# Editing a minibinder against an IrrE N-terminal-like domain-containing protein

The binder covered a patch of β-strands and adjoining loops on its target, an IrrE N-terminal-like domain-containing protein. On this surface, isoleucines, a threonine, a histidine and a proline offered places to pack, while arginines offered hydrogen bonds and positive charge.

Target sequence, possibly a single domain of the protein: MIDALIAEAEARGFNVRWHRGGPKAAWIPTRNIVTVRVGMDDATTLCALAHELGHAHYGDPPGHHGAHELRADRFAARLLVSPAEYAAAEALYGPQLSLIAHELGVTVKVLKTWITLYERTAA

Starting minibinder, 76 residues: GISIEEFIEVFEEVMELVKEKFGREDLMVDLSDKNEKKVYKKFLKFFKSLEEPELDDEIFDMIVMLAYNKGLANAI

Predicted structure:
């Protein structure tokens, strides 16, 4: 999953790098860099990368802006969570979000974001 | 967060590393004036002046850490 996401980002012209310490990830628009911290578990790494790719996808300017953060969170959720895979995991585990998130290989935060989006669109 | 003194210390370390590795004496800046806004402006200018090969792993790590800890991520 992570390798495929990196390959897609690089095909779009974004440079994916790794860093030690500091933030989980960052989007550096002045150089088209998405950077992710080493040493995190796979789900955290994947979700951090997908979030920053949201910023890269929309061309967000440098800086912390609440609307851009929400949009990047939604981008990551749509990218990483399949409705079919969610339905299968929910059928296996019931509404146990930590078990579903583990099964899907994402963080609970990303799963919660997705559920909110899915409820709006499915209603 | 880190103090302005810690920021300056690490920023000076980054400058010295760039000078040693790449000979970029043109990027060395005086940080004796510890006014935070002036220091941060110098840091951002320094970062913008680095060429891609000069952002090796060690230098990149230090720059990301400095920018994040002072909320300068919006400037890089």
């Amino acid at each position: 999953m992570i390798d495929a996401l990196i390959a897609e980002a690089e095909a779009r012209g974004f440079n994916v790098r790794w860093h030690r310490g500091g933030p989980k990830a960052a989007w550096i628009p002045t150089r088209n860099i998405v950077t992710v911290r080493v040493g995190m578990d796979d789900a955290t790494t994947l979700c951090a990368l997908a979030h920053e790719l949201g910023h890269a996808h929309y061309g967000d300017p440098p800086g912390h802006h609440g609307a851009h953060e929400l949009r990047a969170d939604r981008f990551a959720a749509r990218l990483l969570v399949s409705p079919a895979e969610y339905a299968a995991a929910e059928a296996l585990y019931g509404p146990q979000l930590s078990l579903i998130a583990h099964e899907l290989g994402v963080t609970v935060k990303v799963l919660k974001t997705w559920i909110t989006l899915y409820e709006r669109t499915a209603a | 967060g880190i103090s302005i003194e810690e920021f300056i210390e690490v920023f000076e370390e980054v400058m010295e590393l760039v000078k040693e590795k790449f000979g970029r004496e043109d990027l060395m800046v005086d940080l004796s004036d510890k006014n935070e806004k002036k220091v941060y402006k110098k840091f951002l200018k320094f970062f913008k002046s680095l060429e891609e090969p000069e952002l090796d792993d060690e230098i990149f790590d230090m720059i990301v850490m400095l920018a994040y800890n002072k909320g300068l991520a919006n400037a890089i």

All structures here were generated by a model, and every effect on binding was predicted by scoring them, with nothing measured. In each round a script edited the best design so far, called the parent.

At the start, the binder's helix 3 lay across the patch, with F60 against the target's strands and V64 and Y68 reaching target P23. The end of helix 2 and the following loop met target R31 and R17, and binder D57 formed a salt bridge with that same R17. A short C-terminal strand touched target I28 and T30.

## The arginine edge and the strand surface

Round 1 made the edits L50K/A67M. L50, in the loop after helix 2, had a backbone hydrogen bond to target R31, while A67 in helix 3 had no consistent contact. The pair scored below the parent, and the variant could not be placed reliably on the target. A lysine near the target's arginines may have been repelled, but the effects of the two edits could not be separated.

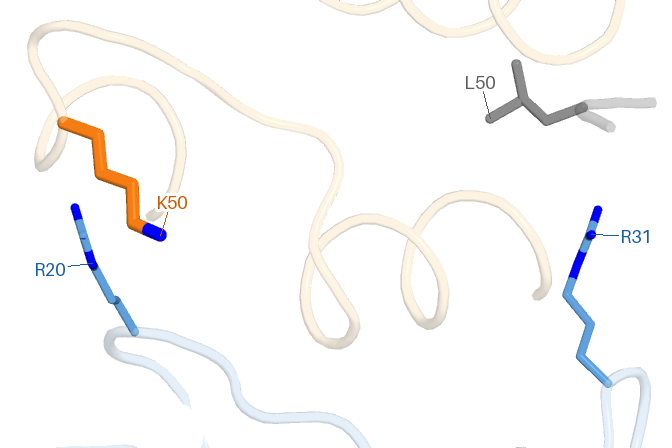
L50K is overlaid on the parent's pose, with the old side chain in gray, the new one in orange, and target R20 and R31 in blue. Only one of the repeated predictions is pictured each time, with dashes for its possible hydrogen bonds; only those that persist from model to model count as bonds in the text.

In round 2, K48L/D56N removed two charges. K48 in helix 2 had only grazed target R31, and D56 in the loop had brushed target R17. This variant scored below the parent, and its position on the target was uncertain. Charges attract even without close contact, so losing an acid near the arginines was one possible cost.

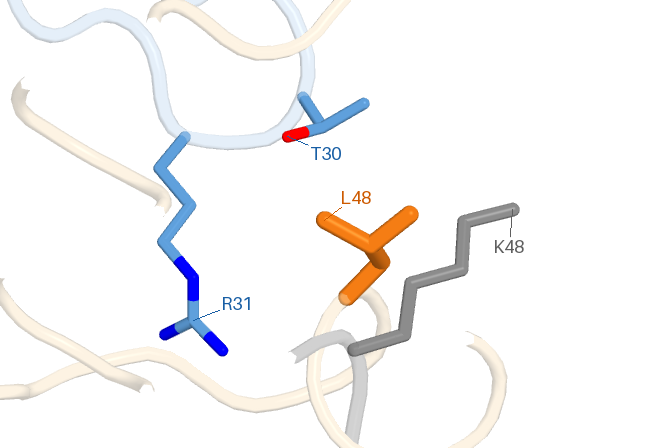
K48L is shown on the parent's pose beside target T30 and R31.

Round 3 tried F60Q/I76M. F60 had nestled among target R17, H19, I28, I33 and T35. The terminal I76 had rested on target I28, with a backbone hydrogen bond to target T30. The result scored below the parent, and no dependable binding mode emerged. Glutamine is polar and flexible, probably a poor substitute for a flat ring on this largely nonpolar spot, though I76M may have contributed.

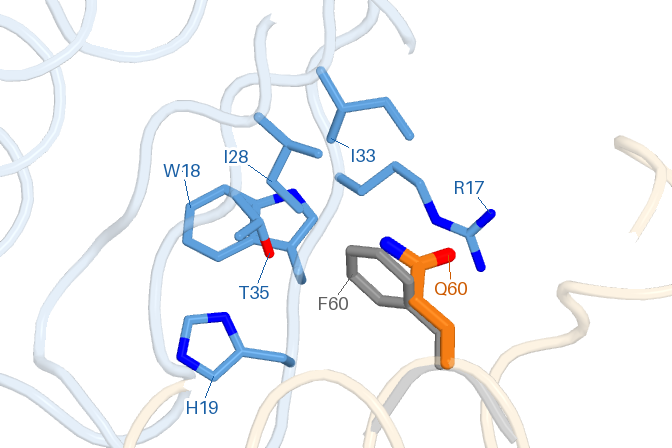
F60Q is overlaid on the parent's pose among target R17, W18, H19, I28, I33 and T35.

L55Y/A75L followed in round 4. Loop residue L55 had lain against target R31 while its backbone hydrogen-bonded to target R17. A75, in the terminal strand, had lightly touched target T30 and P62. The design scored below the parent and had no clear placement. Both edits added bulk, which either site may have lacked room for.

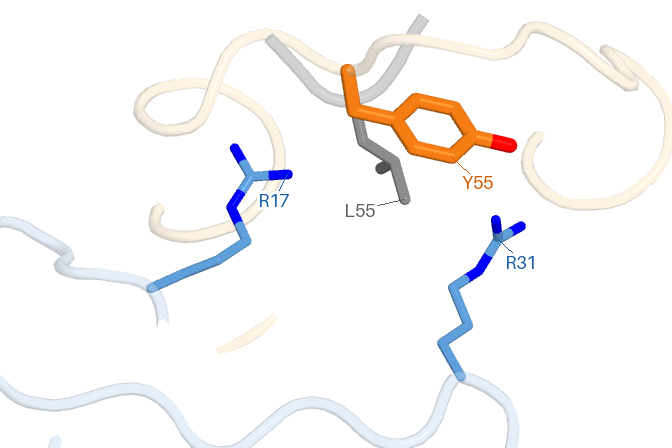
L55Y appears on the parent's pose with target R17 and R31.

Round 5 tested A75N alone, at the same alanine beside target T30 and P62. It too scored below the parent, leaving the starting design in place. The modelled complex was too uncertain to supply an explanation. A preference for a small residue would fit both the asparagine and the leucine results, although leucine was not tested alone.

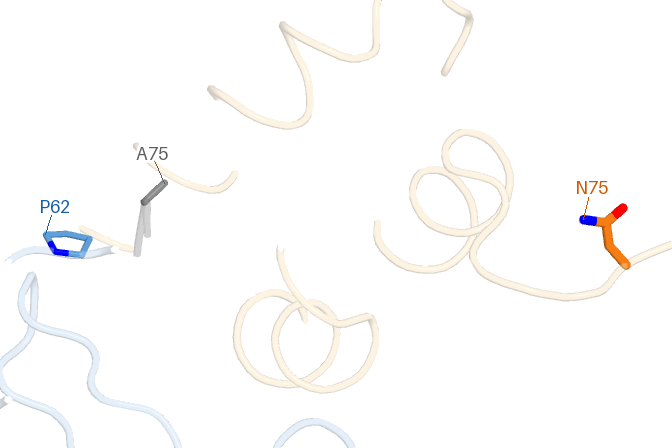
A75N is set on the parent's pose near target P62.

## Helix 3 and its flanking contacts

Round 6 made the edit A67L, at the helix 3 alanine that had no lasting contact with the target. The variant scored far above the parent and replaced it. L67 now packed against target I28, and the binder shifted its pose. Binder F47 and K48 gained contact with target T30, K48 formed a backbone hydrogen bond to target R31, and binder I76 left target I28.

Leucine probably filled a hydrophobic gap that alanine was too short to reach. Methionine is also long and nonpolar, yet the round 1 variant carrying it had scored below its parent. Either leucine's branched shape mattered, or L50K had masked a benefit.

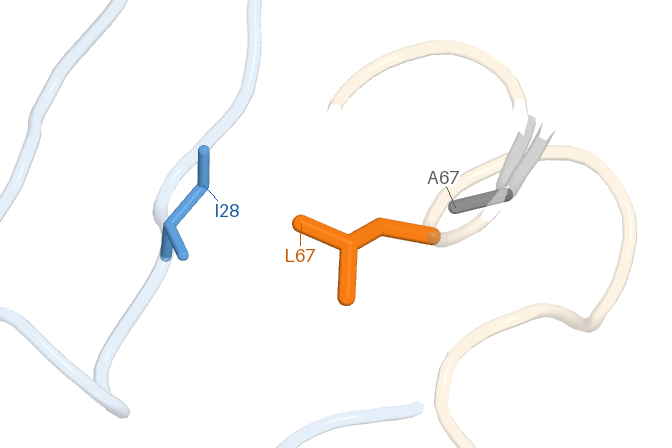
A67L is shown with target I28.

Round 7 applied L50M/F60Y to the new parent, which carried L67. L50 had bonded to target R31 through its backbone, and F60 had sat on the strand surface around target I28 and I33. The pair scored far below the parent, with no trustworthy arrangement of the chains. Tyrosine adds only a hydroxyl, but burying that group without a partner is costly. This would agree with the F60Q result, although L50M could also have been responsible.

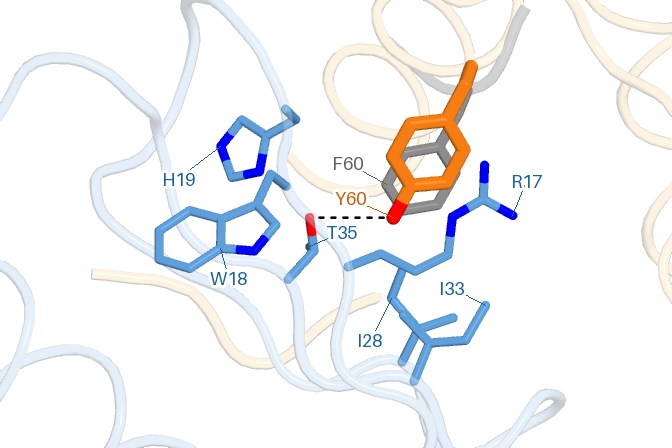
F60Y is shown among target R17, W18, H19, I28, I33 and T35.

In round 8 the edits were F47T/V64N. F47 in helix 2 had covered target I28, T30 and R31 and made a backbone hydrogen bond to that arginine. V64 in helix 3 had touched target H19 and P23. Scoring far below the parent, the variant had no well-defined interface. Two nonpolar contacts had become polar at once, which likely reduced the benefit of shielding this surface from water.

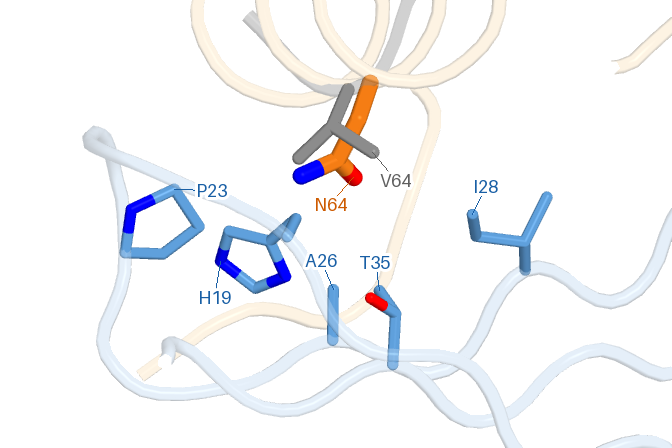
V64N is drawn with target H19, P23, A26, I28 and T35.

Round 9, F47P/L50F, changed two residues whose backbones bonded to target R31, with the F47 ring also lying on target I28 and T30. It scored far below the parent, and its contacts could not be read with confidence. Proline lacks an amide hydrogen and restricts the backbone, so it may have distorted the end of helix 2 as well as removing the ring. The share due to L50F was unknown.

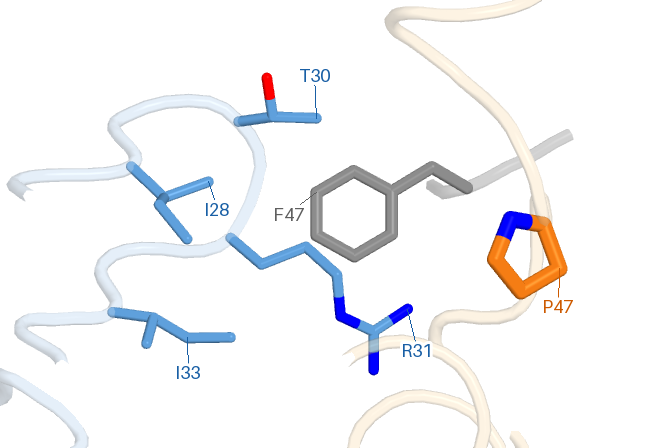
F47P is overlaid on the parent's pose near target I28, T30, R31 and I33.

Round 10 introduced G71D in the loop after helix 3, where the glycine had shared a backbone-to-backbone hydrogen bond with target G63. This single edit scored far below the parent and left the binding mode unresolved. Glycine can adopt backbone angles that are difficult for other residues, so aspartate may have strained the turn into the terminal strand. Its charge was another possible cause.

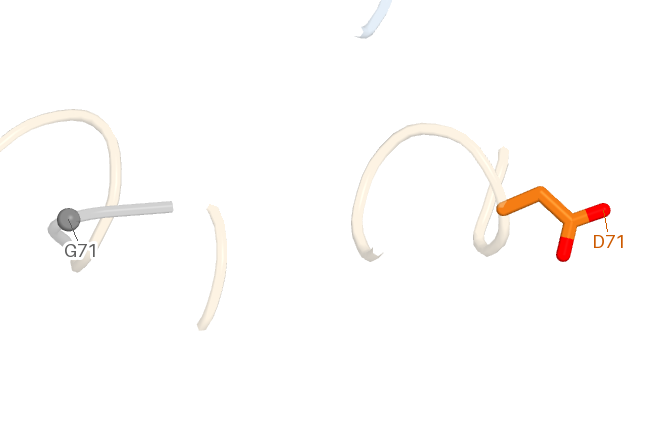
G71D is shown on the parent's pose, with no target residue close enough to draw.

L55Q/F60D came in round 11. L55 had contacted target R17 and R31, and F60 had spanned the strands from target H19 to I33. The design scored far below the parent and could not be positioned with any certainty. Aspartate is short and costly to strip of water, making it an unlikely replacement for the ring. Like the earlier changes at F60, however, it came with a second edit.

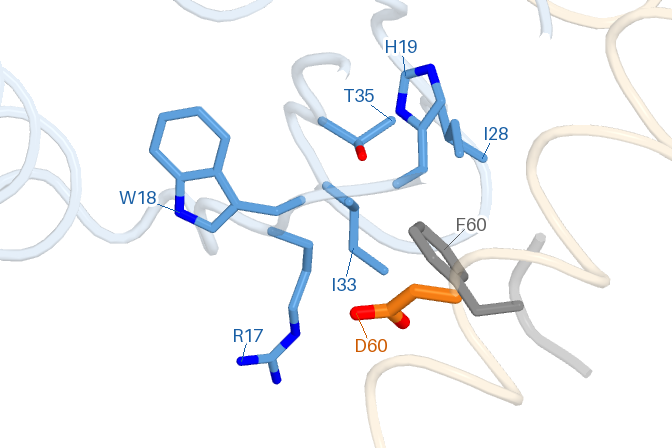
F60D is drawn among target R17, W18, H19, I28, I33 and T35.

Round 12 tested Y68S, at a helix 3 tyrosine that had leaned on target P23. The serine variant scored far below the parent, with no convincing fit to the target. Aromatic rings stack well against proline, and serine probably could not reach it. Because the edit stood alone, the loss could be traced to this side chain.

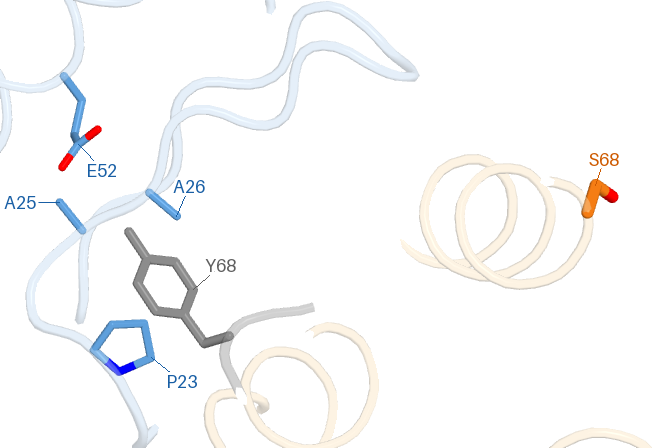
Y68S is set on the parent's pose with target P23, A25, A26 and E52.

In round 13, L55E replaced the loop leucine that had rested on target R31 and bonded through its backbone to target R17. It scored far below the parent, and no reliable complex was predicted. An acid might seem suited to two arginines, but arginine also has a hydrocarbon stem that can pack with leucine. Variants with tyrosine, glutamine and glutamate here all lost ground, suggesting that a compact nonpolar side chain helped hold the loop in place.

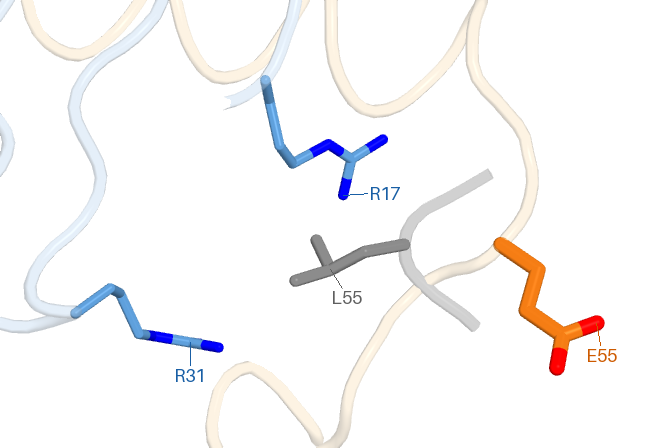
L55E is shown with target R17 and R31.

## The C-terminal loop and the periphery

Round 14 combined Y40L/A73M. Neither Y40 in helix 2 nor A73 in the loop before the terminal strand had touched the target consistently. The pair scored above the parent, and both edits were carried forward with L67. M73 packed against target A26 and I28, L40 still made no regular contact, and the backbone bond between binder G71 and target G63 disappeared. Methionine's reach onto the nonpolar patch was a plausible source of the gain, but an effect of Y40L on the binder's own fold could not be excluded.

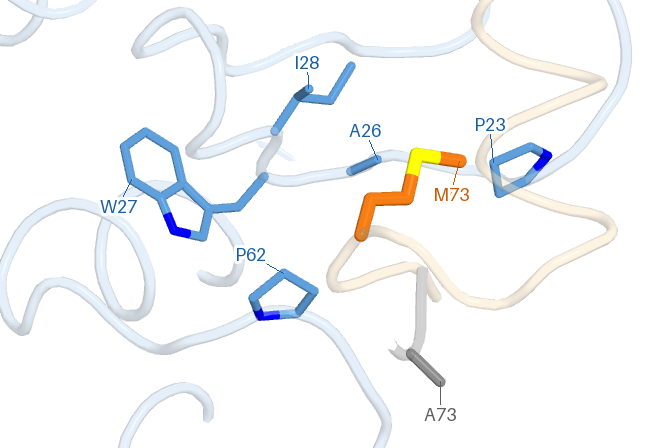
A73M is shown with target P23, A26, W27, I28 and P62, the old binder overlaid on the new pose.

Round 15 made N35D/G71D on this parent. The binder's loop residue N35 had no persistent contact, and G71 now only skimmed target P62 and G63. The variant scored far below the parent, and its placement was doubtful. Since the parent already lacked the glycine's hydrogen bond, losing that bond could not explain the drop. Loop shape or added negative charge seemed more likely.

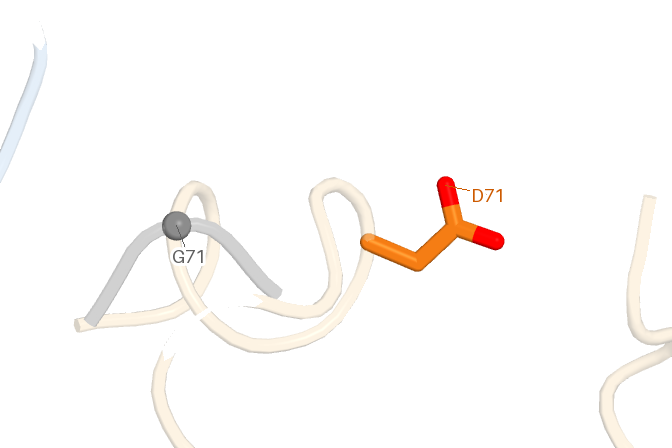
G71D is overlaid on the parent's pose, with no target residue near enough to be included.

In round 16, K41A/K45N replaced two helix 2 lysines, neither of which had engaged the target. The design scored about level with the parent, which was kept. A41 and N45 likewise stayed out of the interface, so these positions apparently tolerated losing their charge without changing predicted binding.

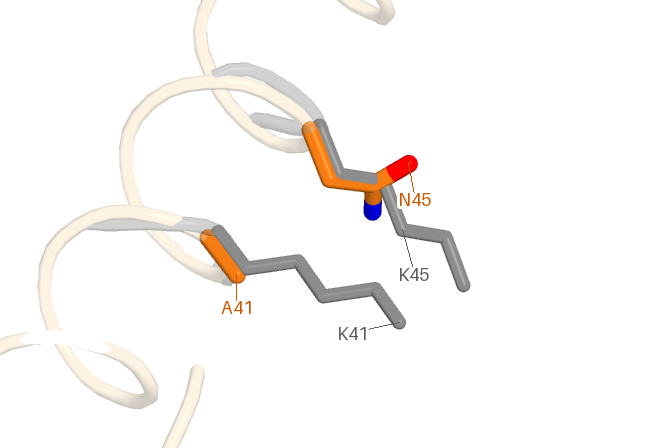
K41A/K45N is shown, with no target residue within drawing range.

Round 17 tried G71D by itself on the parent carrying M73, where the glycine lay in glancing contact with target P62 and G63. Once more it scored far below the parent, with no settled position on the target. The edit was therefore enough to cause a large loss without N35D. Its cost on two different parents supported a role for glycine in shaping the turn, although with only aspartate tried, shape and charge could not be told apart.

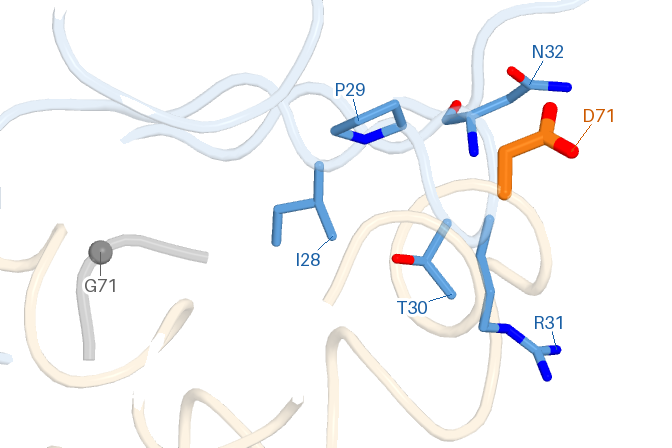
G71D is set on the parent's pose with target I28, P29, T30, R31 and N32.

## The whole interface

The best design was the round 14 variant, Y40L/A67L/A73M, which scored far above the start and had a confidently predicted interface.

Final sequence: GISIEEFIEVFEEVMELVKEKFGREDLMVDLSDKNEKKVLKKFLKFFKSLEEPELDDEIFDMIVMLLYNKGLMNAI

In this model, binder E52 formed salt bridges with target R17 and R31, binder D61 bonded to the backbone of target R20, and binder M65 and Y68 touched target G22. The terminal strand also lay differently than at the start. Its N74 paired backbones with target W27, touched target H55 and bonded to the backbones of target P61 and G63. Binder A75 met target P23, while binder I76 paired backbones with target K24 and A25 and rested against target A48 and H51.

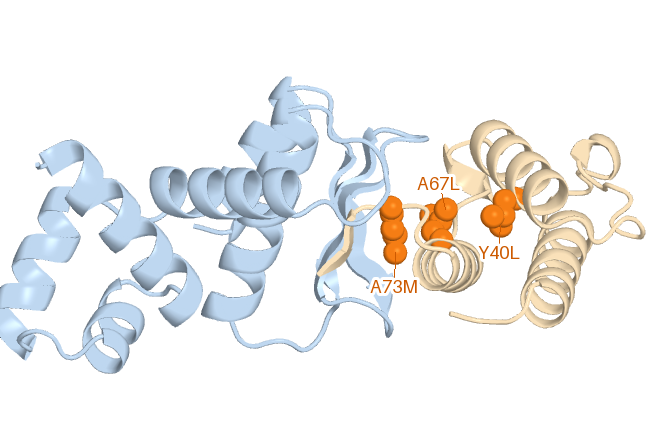
The final complex is shown with the target in pale blue, the binder in pale orange, and the side chains changed by Y40L/A67L/A73M as orange spheres.

The predictions favored a binder that surrounded target I28 with nonpolar side chains: phenylalanines at 47 and 60, leucine at 67 and probably methionine at 73. Of these, only L67 was isolated by a single edit. Over target P23 they favored an aromatic residue at binder position 68 and, less certainly, valine at 64. At the target's arginines, they favored leucine at 55 and backbone hydrogen bonds from binder positions 47, 48, 50 and 55. Glycine at 71 and a small residue at 75 suited the binder's tail.

By the same predictions, the changes to avoid were polar or charged replacements at the packing positions, even an acid beside the arginines, along with aspartate at 71 and probably proline at 47. Removing the outlying lysines made little difference. Predicted binding improved in designs where an alanine near the hydrophobic patch became a nonpolar side chain long enough to reach it.